Student: The target is the basal-body rod modification protein FlgD, from Pseudomonadota.

Target sequence: MTIATDPIQNWAAQAQAAAEAQAKKDQTLGIDSFLTLMTAQLRNQDPLKPLEGTEFISQLATFGTVTGVQDMGASLETLASSLRATQTLNGATMIGRDILASADSFDHTQGGSVTGQIDVPPGTTSLQLRITDSTGAVVREIQLETAEGAQNFTWDGLRNDGTQAESDTYDIEAVATVQGETGSLEVLMSGRVSSVSLDATGTNLSLNTATLGSISMADVRRVQ

Starting minibinder sequence: SHIDRRRYEIIVAGYRFIVEAVHDDDTDILTLALLEAESDDPDLIAEAVILAMFKFEAWKANQ

Structure prediction before any mutation:
């Protein structure tokens, strides 16, 4: 009894049974119900582990072949057999989520705020965020705590003089003194994923954010 | 035309979502965007987006 004890395998067996029942009826309505059930199970997957999605895609392809769902079968096999299908499923789980990605610039909308994180190394004696507009003028400097570890920050969108910064693209730099030497630390910026884009090869998945623009999945450090 | 754009109303767990699928024939780039959401639950959003993508691919295959 090797199938019934794994929650993922049990779901696949239940999905196959549901799909066979649906194939006896309107195939369009049946596939919508099947996808709803399978999608609900996929939403518990770690979006940064696409290999589990590959197993799901293989089961979908097998389901389409066995059940004879012809008007959806070609679309499912194409989706299941391509890297584009795997990336599409992975990308869909990212929409509506916040990500942290390494960035040295960001887009600011007037009246908004931005957040991020810096991994502060031991021996840090000063840490300041410096935000610079597109002309190179420093618009805000924020002193941050120097405790070792993950340090969250927020820019409220205000200049040093307390006025609102205009909508623009800004540069951001974390200037730190670490063990007596001054330099820059990596800045992780937060962005909300509003849409995803996939290219023809299915090898490139871009996450579109208002704050960070288009971000490659490879540049994502954390999903919140 | 060179761009196919469709919007789908998807109901998940009683919440309504509007998802837009845009495919540019020249670049073969597919973009999936959440335009409206009655819930901010990321799992429900992902389900709505996946369902919309499959509806778009099915529509596209029948063109």
């Amino acid at each position: 009894m090797t199938i019934a004890t794994d929650p993922i395998q049990n779901w696949a067996a239940q999905a196959q049974a549901a799909a066979e029942a649906q194939a006896k009826k309107d195939q369009t309505l049946g596939i919508d119900s099947f996808l709803t059930l399978m999608t609900a199970q996929l939403r518990n997957q770690d979006p940064l582990k696409p290999l589990e999605g590959t197993e799901f895609i293989s089961q979908l392809a097998t389901f389409g072949t066995v059940t004879g769902v012809q008007d959806m079968g070609a679309s499912l096999e194409t989706l299941a057999s391509s890297l584009r299908a795997t990336q599409t499923l992975n990308g869909a789980t990212m929409i509506g989520r916040d990500i942290l990605a390494s960035a040295d610039s960001f887009d600011h909308t007037q009246g908004g705020s931005v957040t991020g994180q810096i991994d502060v190394p031991p021996g840090t004696t000063s840490l300041q965020l410096r935000i610079t507009d597109s002309t190179g003028a420093v618009v805000r400097e924020i002193q941050l705590e120097t405790a070792e570890g993950a340090q969250n920050f927020t820019w409220d969108g205000l200049r040093n003089d307390g006025t609102q910064a205009e909508s623009d693209t800004y540069d951001i730099e974390a200037v730190a003194t670490v063990q007596g030497e001054t330099g820059s630390l990596e800045v992780l910026m937060s962005g909300r994923v509003s849409s995803v884009s996939l290219d023809a090869t299915g090898t490139n998945l871009s996450l579109n954010t208002a704050t960070l623009g288009s971000i490659s999945m490879a540049d994502v450090r954390r999903v919140q | 035309s060179h761009i196919d754009r469709r919007r789908y109303e998807i109901i998940v767990a009683g919440y309504r979502f509007i998802v837009e699928a845009v495919h540019d024939d020249d670049t073969d780039i597919l973009t999936l965007a959440l335009l409206e959401a009655e819930s901010d639950d990321p799992d429900l959003i992902a389900e709505a987006v996946i369902l919309a993508m499959f509806k778009f691919e099915a529509w596209k295959a029948n063109q």

Tutor: All the structures and binding outcomes we discuss are computed predictions, not measurements.

Student: What does E57D do in the binder's helix?

Tutor: Glu57 only grazes target Ser75. Shortening it is expected to enhance affinity, and this becomes the working design. The pose shifts, and Asp57 takes over from binder Asp28 in a salt bridge with Arg84, on a target helix. The shorter side chain may hold its negative charge in a good position for that arginine.

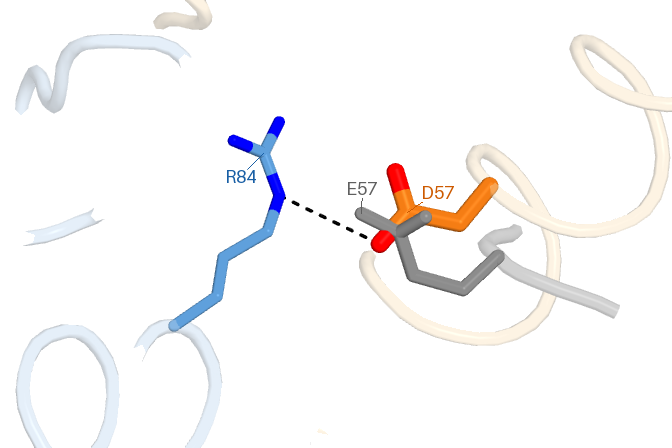
E57D beside target Arg84, with the old side chain gray, the new one orange and target residues blue. Only one of the repeated predictions is pictured each time, with dashes for its possible hydrogen bonds; the description keeps to bonds found in a majority of the models.

Student: What about an aromatic ring there, with D57Y?

Tutor: This replaces the aspartate paired with target Arg84, and computed binding goes down. Tyr57 rests against target Leu79 in a shifted pose, while binder Asp28 regains Arg84 but loses its backbone hydrogen bond to target Ala200. The new contacts apparently don't repay those lost, so Asp57 stays.

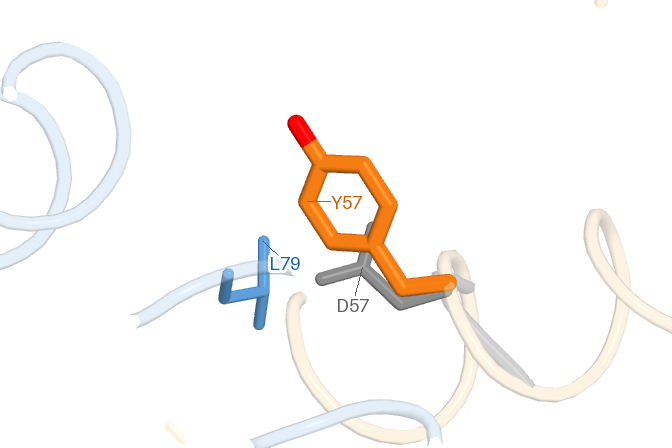
D57Y near target Leu79, with the old binder laid onto the new pose.

Student: How does L34F fare in the binder's third strand?

Tutor: Leu34 lies against Ile95, in a target loop. Phenylalanine is strongly disfavored by the calculation. It still meets Ile95, so the contacts don't explain the drop. Perhaps a broad, rigid ring fits poorly where a branched leucine sits comfortably.

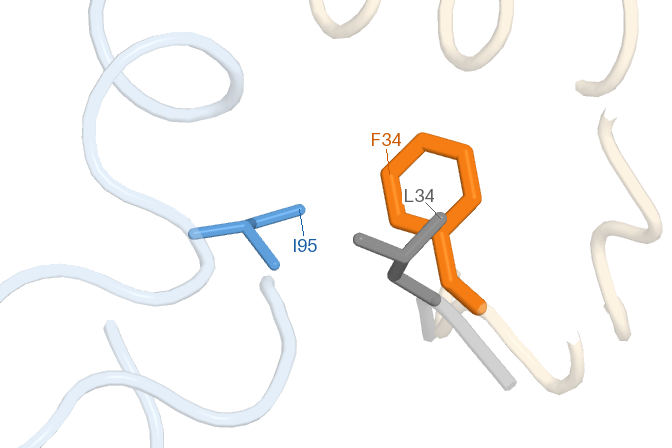
L34F beside target Ile95.

Student: And M53Q, back in the helix?

Tutor: Met53 spans Arg84, Ala85 and Thr88 on the target's helix. Predicted affinity falls. Gln53 touches Thr88 and hydrogen bonds to it, but no longer packs against the other two. Broad nonpolar coverage seems more valuable here than a polar bond.

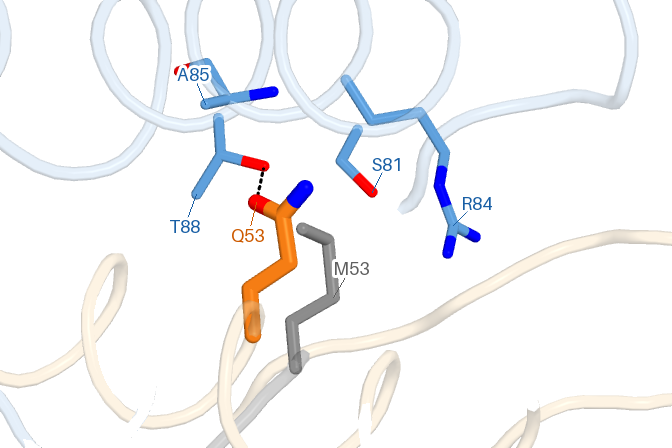
M53Q with target Ser81, Arg84, Ala85 and Thr88.

Student: What happens with D57I?

Tutor: Again the old residue is the salt-bridge partner of target Arg84. The substitution is predicted to be very damaging. The pose moves, and Ile57 contacts target Ser75 and Leu79, with a backbone hydrogen bond to Ser75. As with tyrosine, binder Asp28 returns to Arg84, which suggests that a bridge from the strand is no replacement for the one from Asp57.

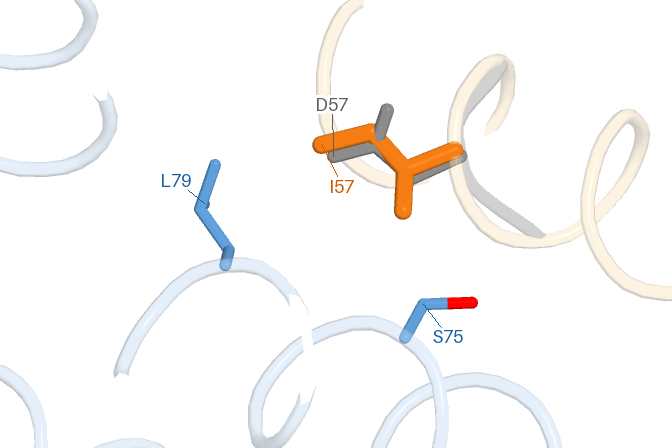
D57I near target Ser75 and Leu79, with the old binder superimposed on the new pose.

Student: What does a longer side chain do in A46R?

Tutor: Ala46, on the binder's helix, sits against target Ala92 and Thr93. Computed binding goes down sharply. Arg46 keeps both neighbors, but binder Met53 loses target Ala85. A long, charged residue probably crowds a place where the helices approach closely.

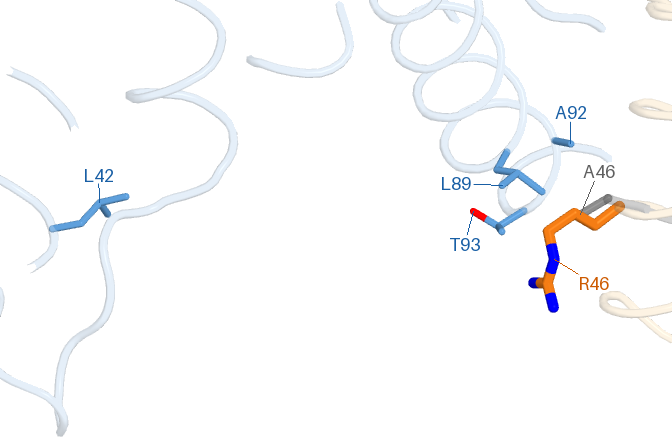
A46R among target Leu42, Leu89, Ala92 and Thr93.

Student: How about removing a charge with D28N?

Tutor: Asp28, in the third strand, leans on target Ala200, and their backbones share a hydrogen bond. The substitution is predicted to be tolerated, with no real gain, so the working design keeps aspartate. Asn28 loses the packing but retains the bond. With Asp57 serving target Arg84, this charge may be dispensable.

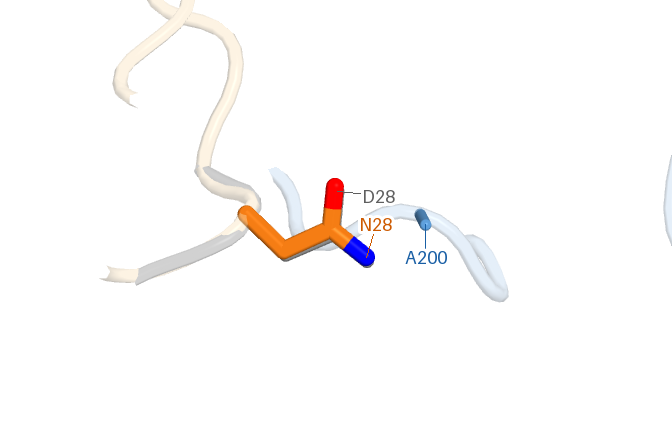
D28N beside target Ala200, with the old binder laid onto the new pose.

Student: What comes of V49M?

Tutor: Val49 points from the binder's helix toward target Ala92 and Ile95, touching both. Methionine is expected to reduce affinity greatly. It keeps those partners, and binder Asp43 gains a salt bridge with target Arg43. However, binder Ala46 loses target Thr93, and binder Met53 loses target Thr88. The extra length may disturb the packing on either side.

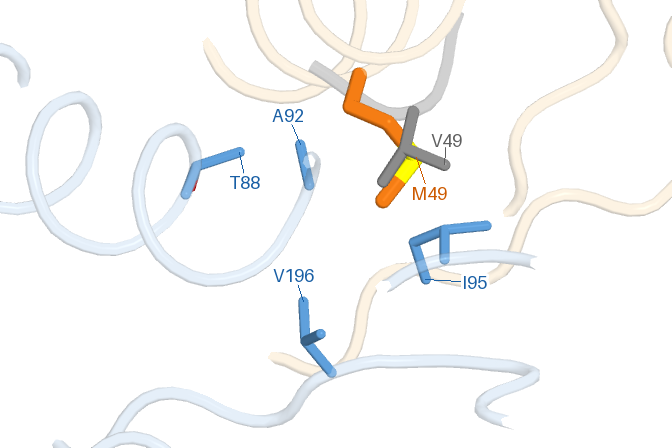
V49M with target Thr88, Ala92, Ile95 and Val196.

Student: Suppose A13G and I50L come together?

Tutor: Ala13 is in a binder loop without lasting target contact, while Ile50, in the helix, touches target Ala85 and Thr88. Predicted affinity rises, and both substitutions enter the working design. The pose shifts, though Gly13 still has no stable partner and Leu50 keeps the same ones. Leucine may suit the helix better, but neither substitution appears alone, so neither can take the credit.

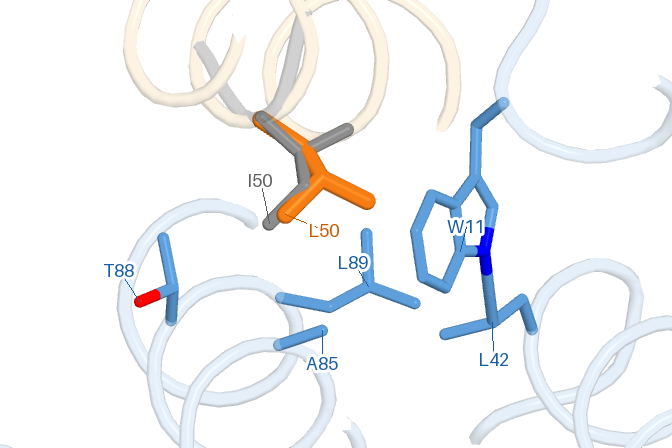
I50L with target Trp11, Leu42, Ala85, Thr88 and Leu89, the old binder overlaid on the new pose.

Student: What if that loop position then takes a charge, with G13E?

Tutor: Gly13 has no persistent contact with the target. Computed binding is essentially unchanged, and glycine stays. Although the pose moves, Glu13 finds no regular partner either, which probably accounts for the tolerance.

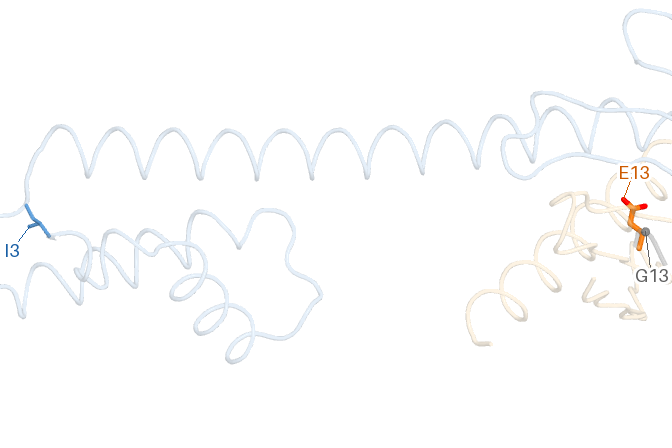
G13E shown with target Ile3.

Student: And I29T, in the third strand?

Tutor: Ile29 only brushes target Ser197, Leu198 and Asp199. The calculation has no clear preference, so the working design stands. Thr29 makes the same faint contacts. Both residues branch near the backbone and suit strands, and the target seems to ask little else here.

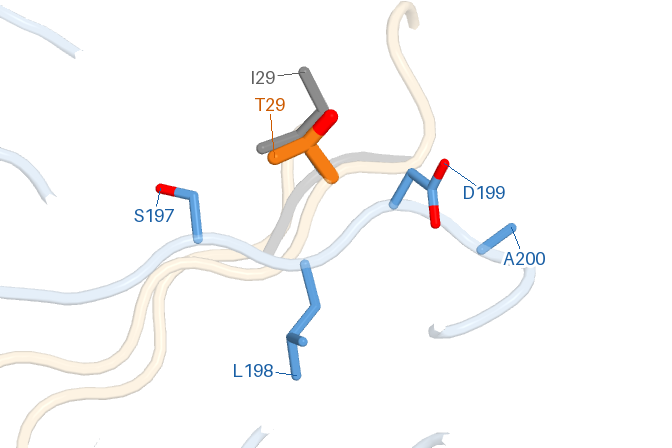
I29T alongside target Ser197, Leu198, Asp199 and Ala200.

Student: How does D43Y turn out?

Tutor: Asp43, early in the binder's helix, has marginal contact with target Arg43. Tyrosine is predicted to be advantageous and joins the working design. The pose shifts, yet Tyr43 merely skims target Thr93. That contact hardly explains the gain, which might come from how the whole helix settles.

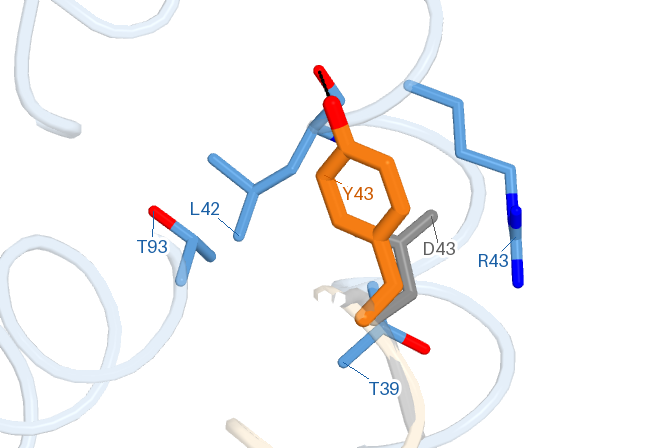
D43Y with target Thr39, Leu42, Arg43 and Thr93, the old binder laid onto the new pose.

Student: In this setting, what does restoring glutamate with D57E do?

Tutor: Asp57 still pairs with target Arg84. The reversal is disfavored by the calculation, so aspartate remains. Glu57 does form the salt bridge this time, and contacts appear elsewhere, including binder Glu47 with target Thr39 and binder Phe54 with target Leu35. The contacts alone don't account for the result. Possibly the longer, more flexible side chain costs more to hold in place.

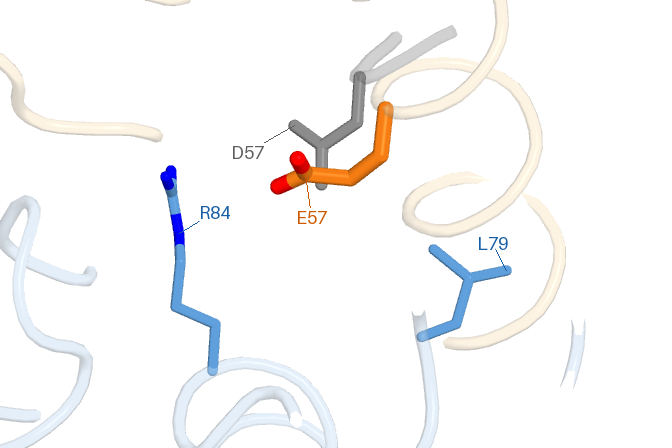
D57E near target Leu79 and Arg84.

Student: What about L32R?

Tutor: Leu32 packs against Val196 in the target's strand, and their backbones are hydrogen bonded. Predicted affinity falls steeply. No reliable pose emerges, so I can't describe new contacts. A plausible cause is the cost of burying a charge against a nonpolar patch.

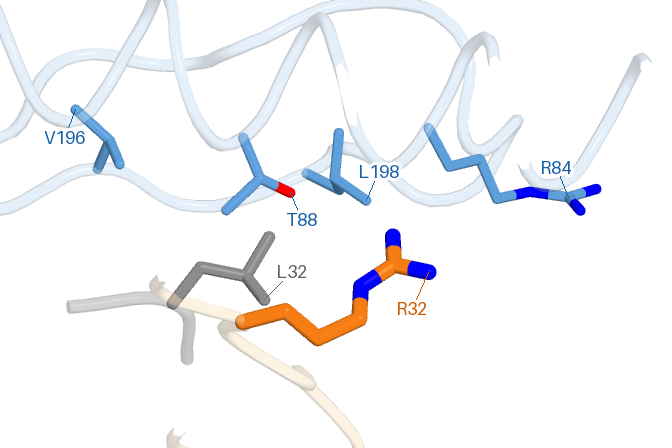
L32R with target Arg84, Thr88, Val196 and Leu198.

Student: What is the effect of I45M?

Tutor: Ile45, on the binder's helix, nestles against target Ile95. This substitution is expected to reduce affinity. Met45 makes only glancing contact with Ile95, suggesting that the compact, branched shape matters as well as the nonpolar character.

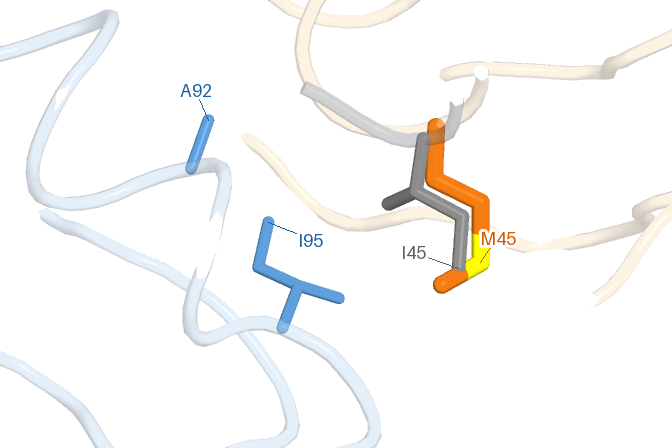
I45M beside target Ala92 and Ile95.

Student: And T31H, in the third strand?

Tutor: Thr31 hydrogen bonds to Ser197 on the target's strand. Computed binding goes down. His31 keeps a hydrogen bond and adds packing against the serine, so the contacts offer no clear reason. Threonine's preference for strands may help keep this segment in shape.

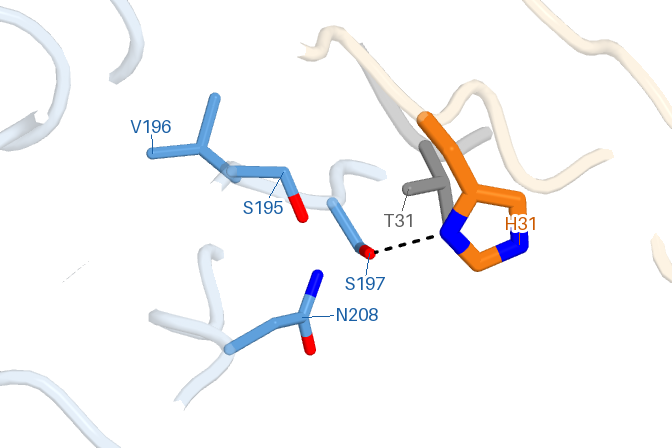
T31H with target Ser195, Val196, Ser197 and Asn208.

Student: How does a design combining D28I and Y43E do?

Tutor: Asp28 bonds through its backbone to target Ala200, and Tyr43 lightly touches target Thr93. The pair is predicted to be severely damaging and is not kept. The pose is too uncertain to assign contacts. With both the strand and the helix altered, either substitution or their combination could be responsible.

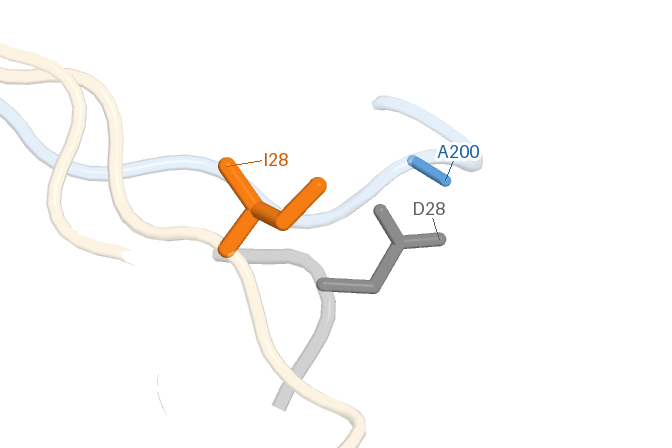
D28I near target Ala200, with the variant laid onto the earlier design's pose.

Student: Which design ranks highest overall?

Tutor: The one carrying A13G, D43Y, I50L and E57D. Its computed binding is far better than the starting design's, and its interface is predicted with confidence.

Final sequence: SHIDRRRYEIIVGGYRFIVEAVHDDDTDILTLALLEAESDDPYLIAEAVLLAMFKFDAWKANQ

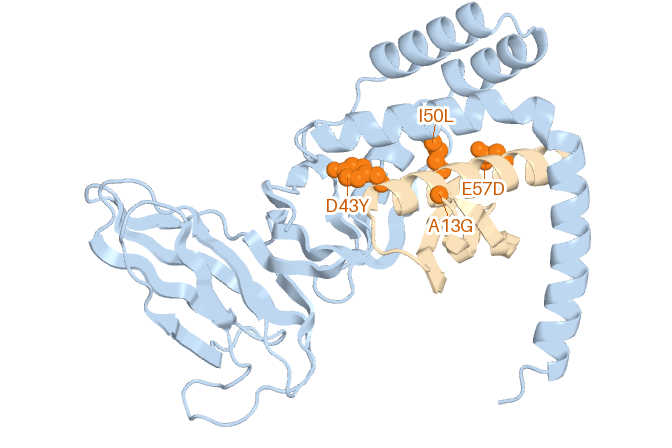
The whole final complex, with the target pale blue, the binder pale orange and side chains that differ from the start as orange spheres.

Student: So what does this target want from a binder?

Tutor: The predictions favor a strand and a helix working together. Along the strand, binder residues 28, 30 and 32 pair their backbones with target Ala200, Leu198 and Val196. Threonine is preferred over histidine at binder position 31, facing target Ser197, and leucines at 32 and 34 cover target Val196 and Ile95.

On the helix, they favor nonpolar side chains of closely matched size. Binder Ile45 meets target Ile95, while the binder's small Ala46 and Val49 fit against target Ala92. Binder Leu50 and Met53 cover the target surface around Ala85 and Thr88. At binder position 57, a short acidic residue paired with target Arg84 does best. Binder Tyr43 is also favored, for unclear reasons, whereas the gain from Gly13 and Leu50 is seen only as a pair.

There is some freedom at binder positions 13 and 29, and asparagine is accepted at 28. The predictions argue against arginine at 32 or 46, extra bulk at 34 or 49, methionine at 45, glutamine at 53, and a longer or uncharged residue at 57, even when the substitution adds contacts.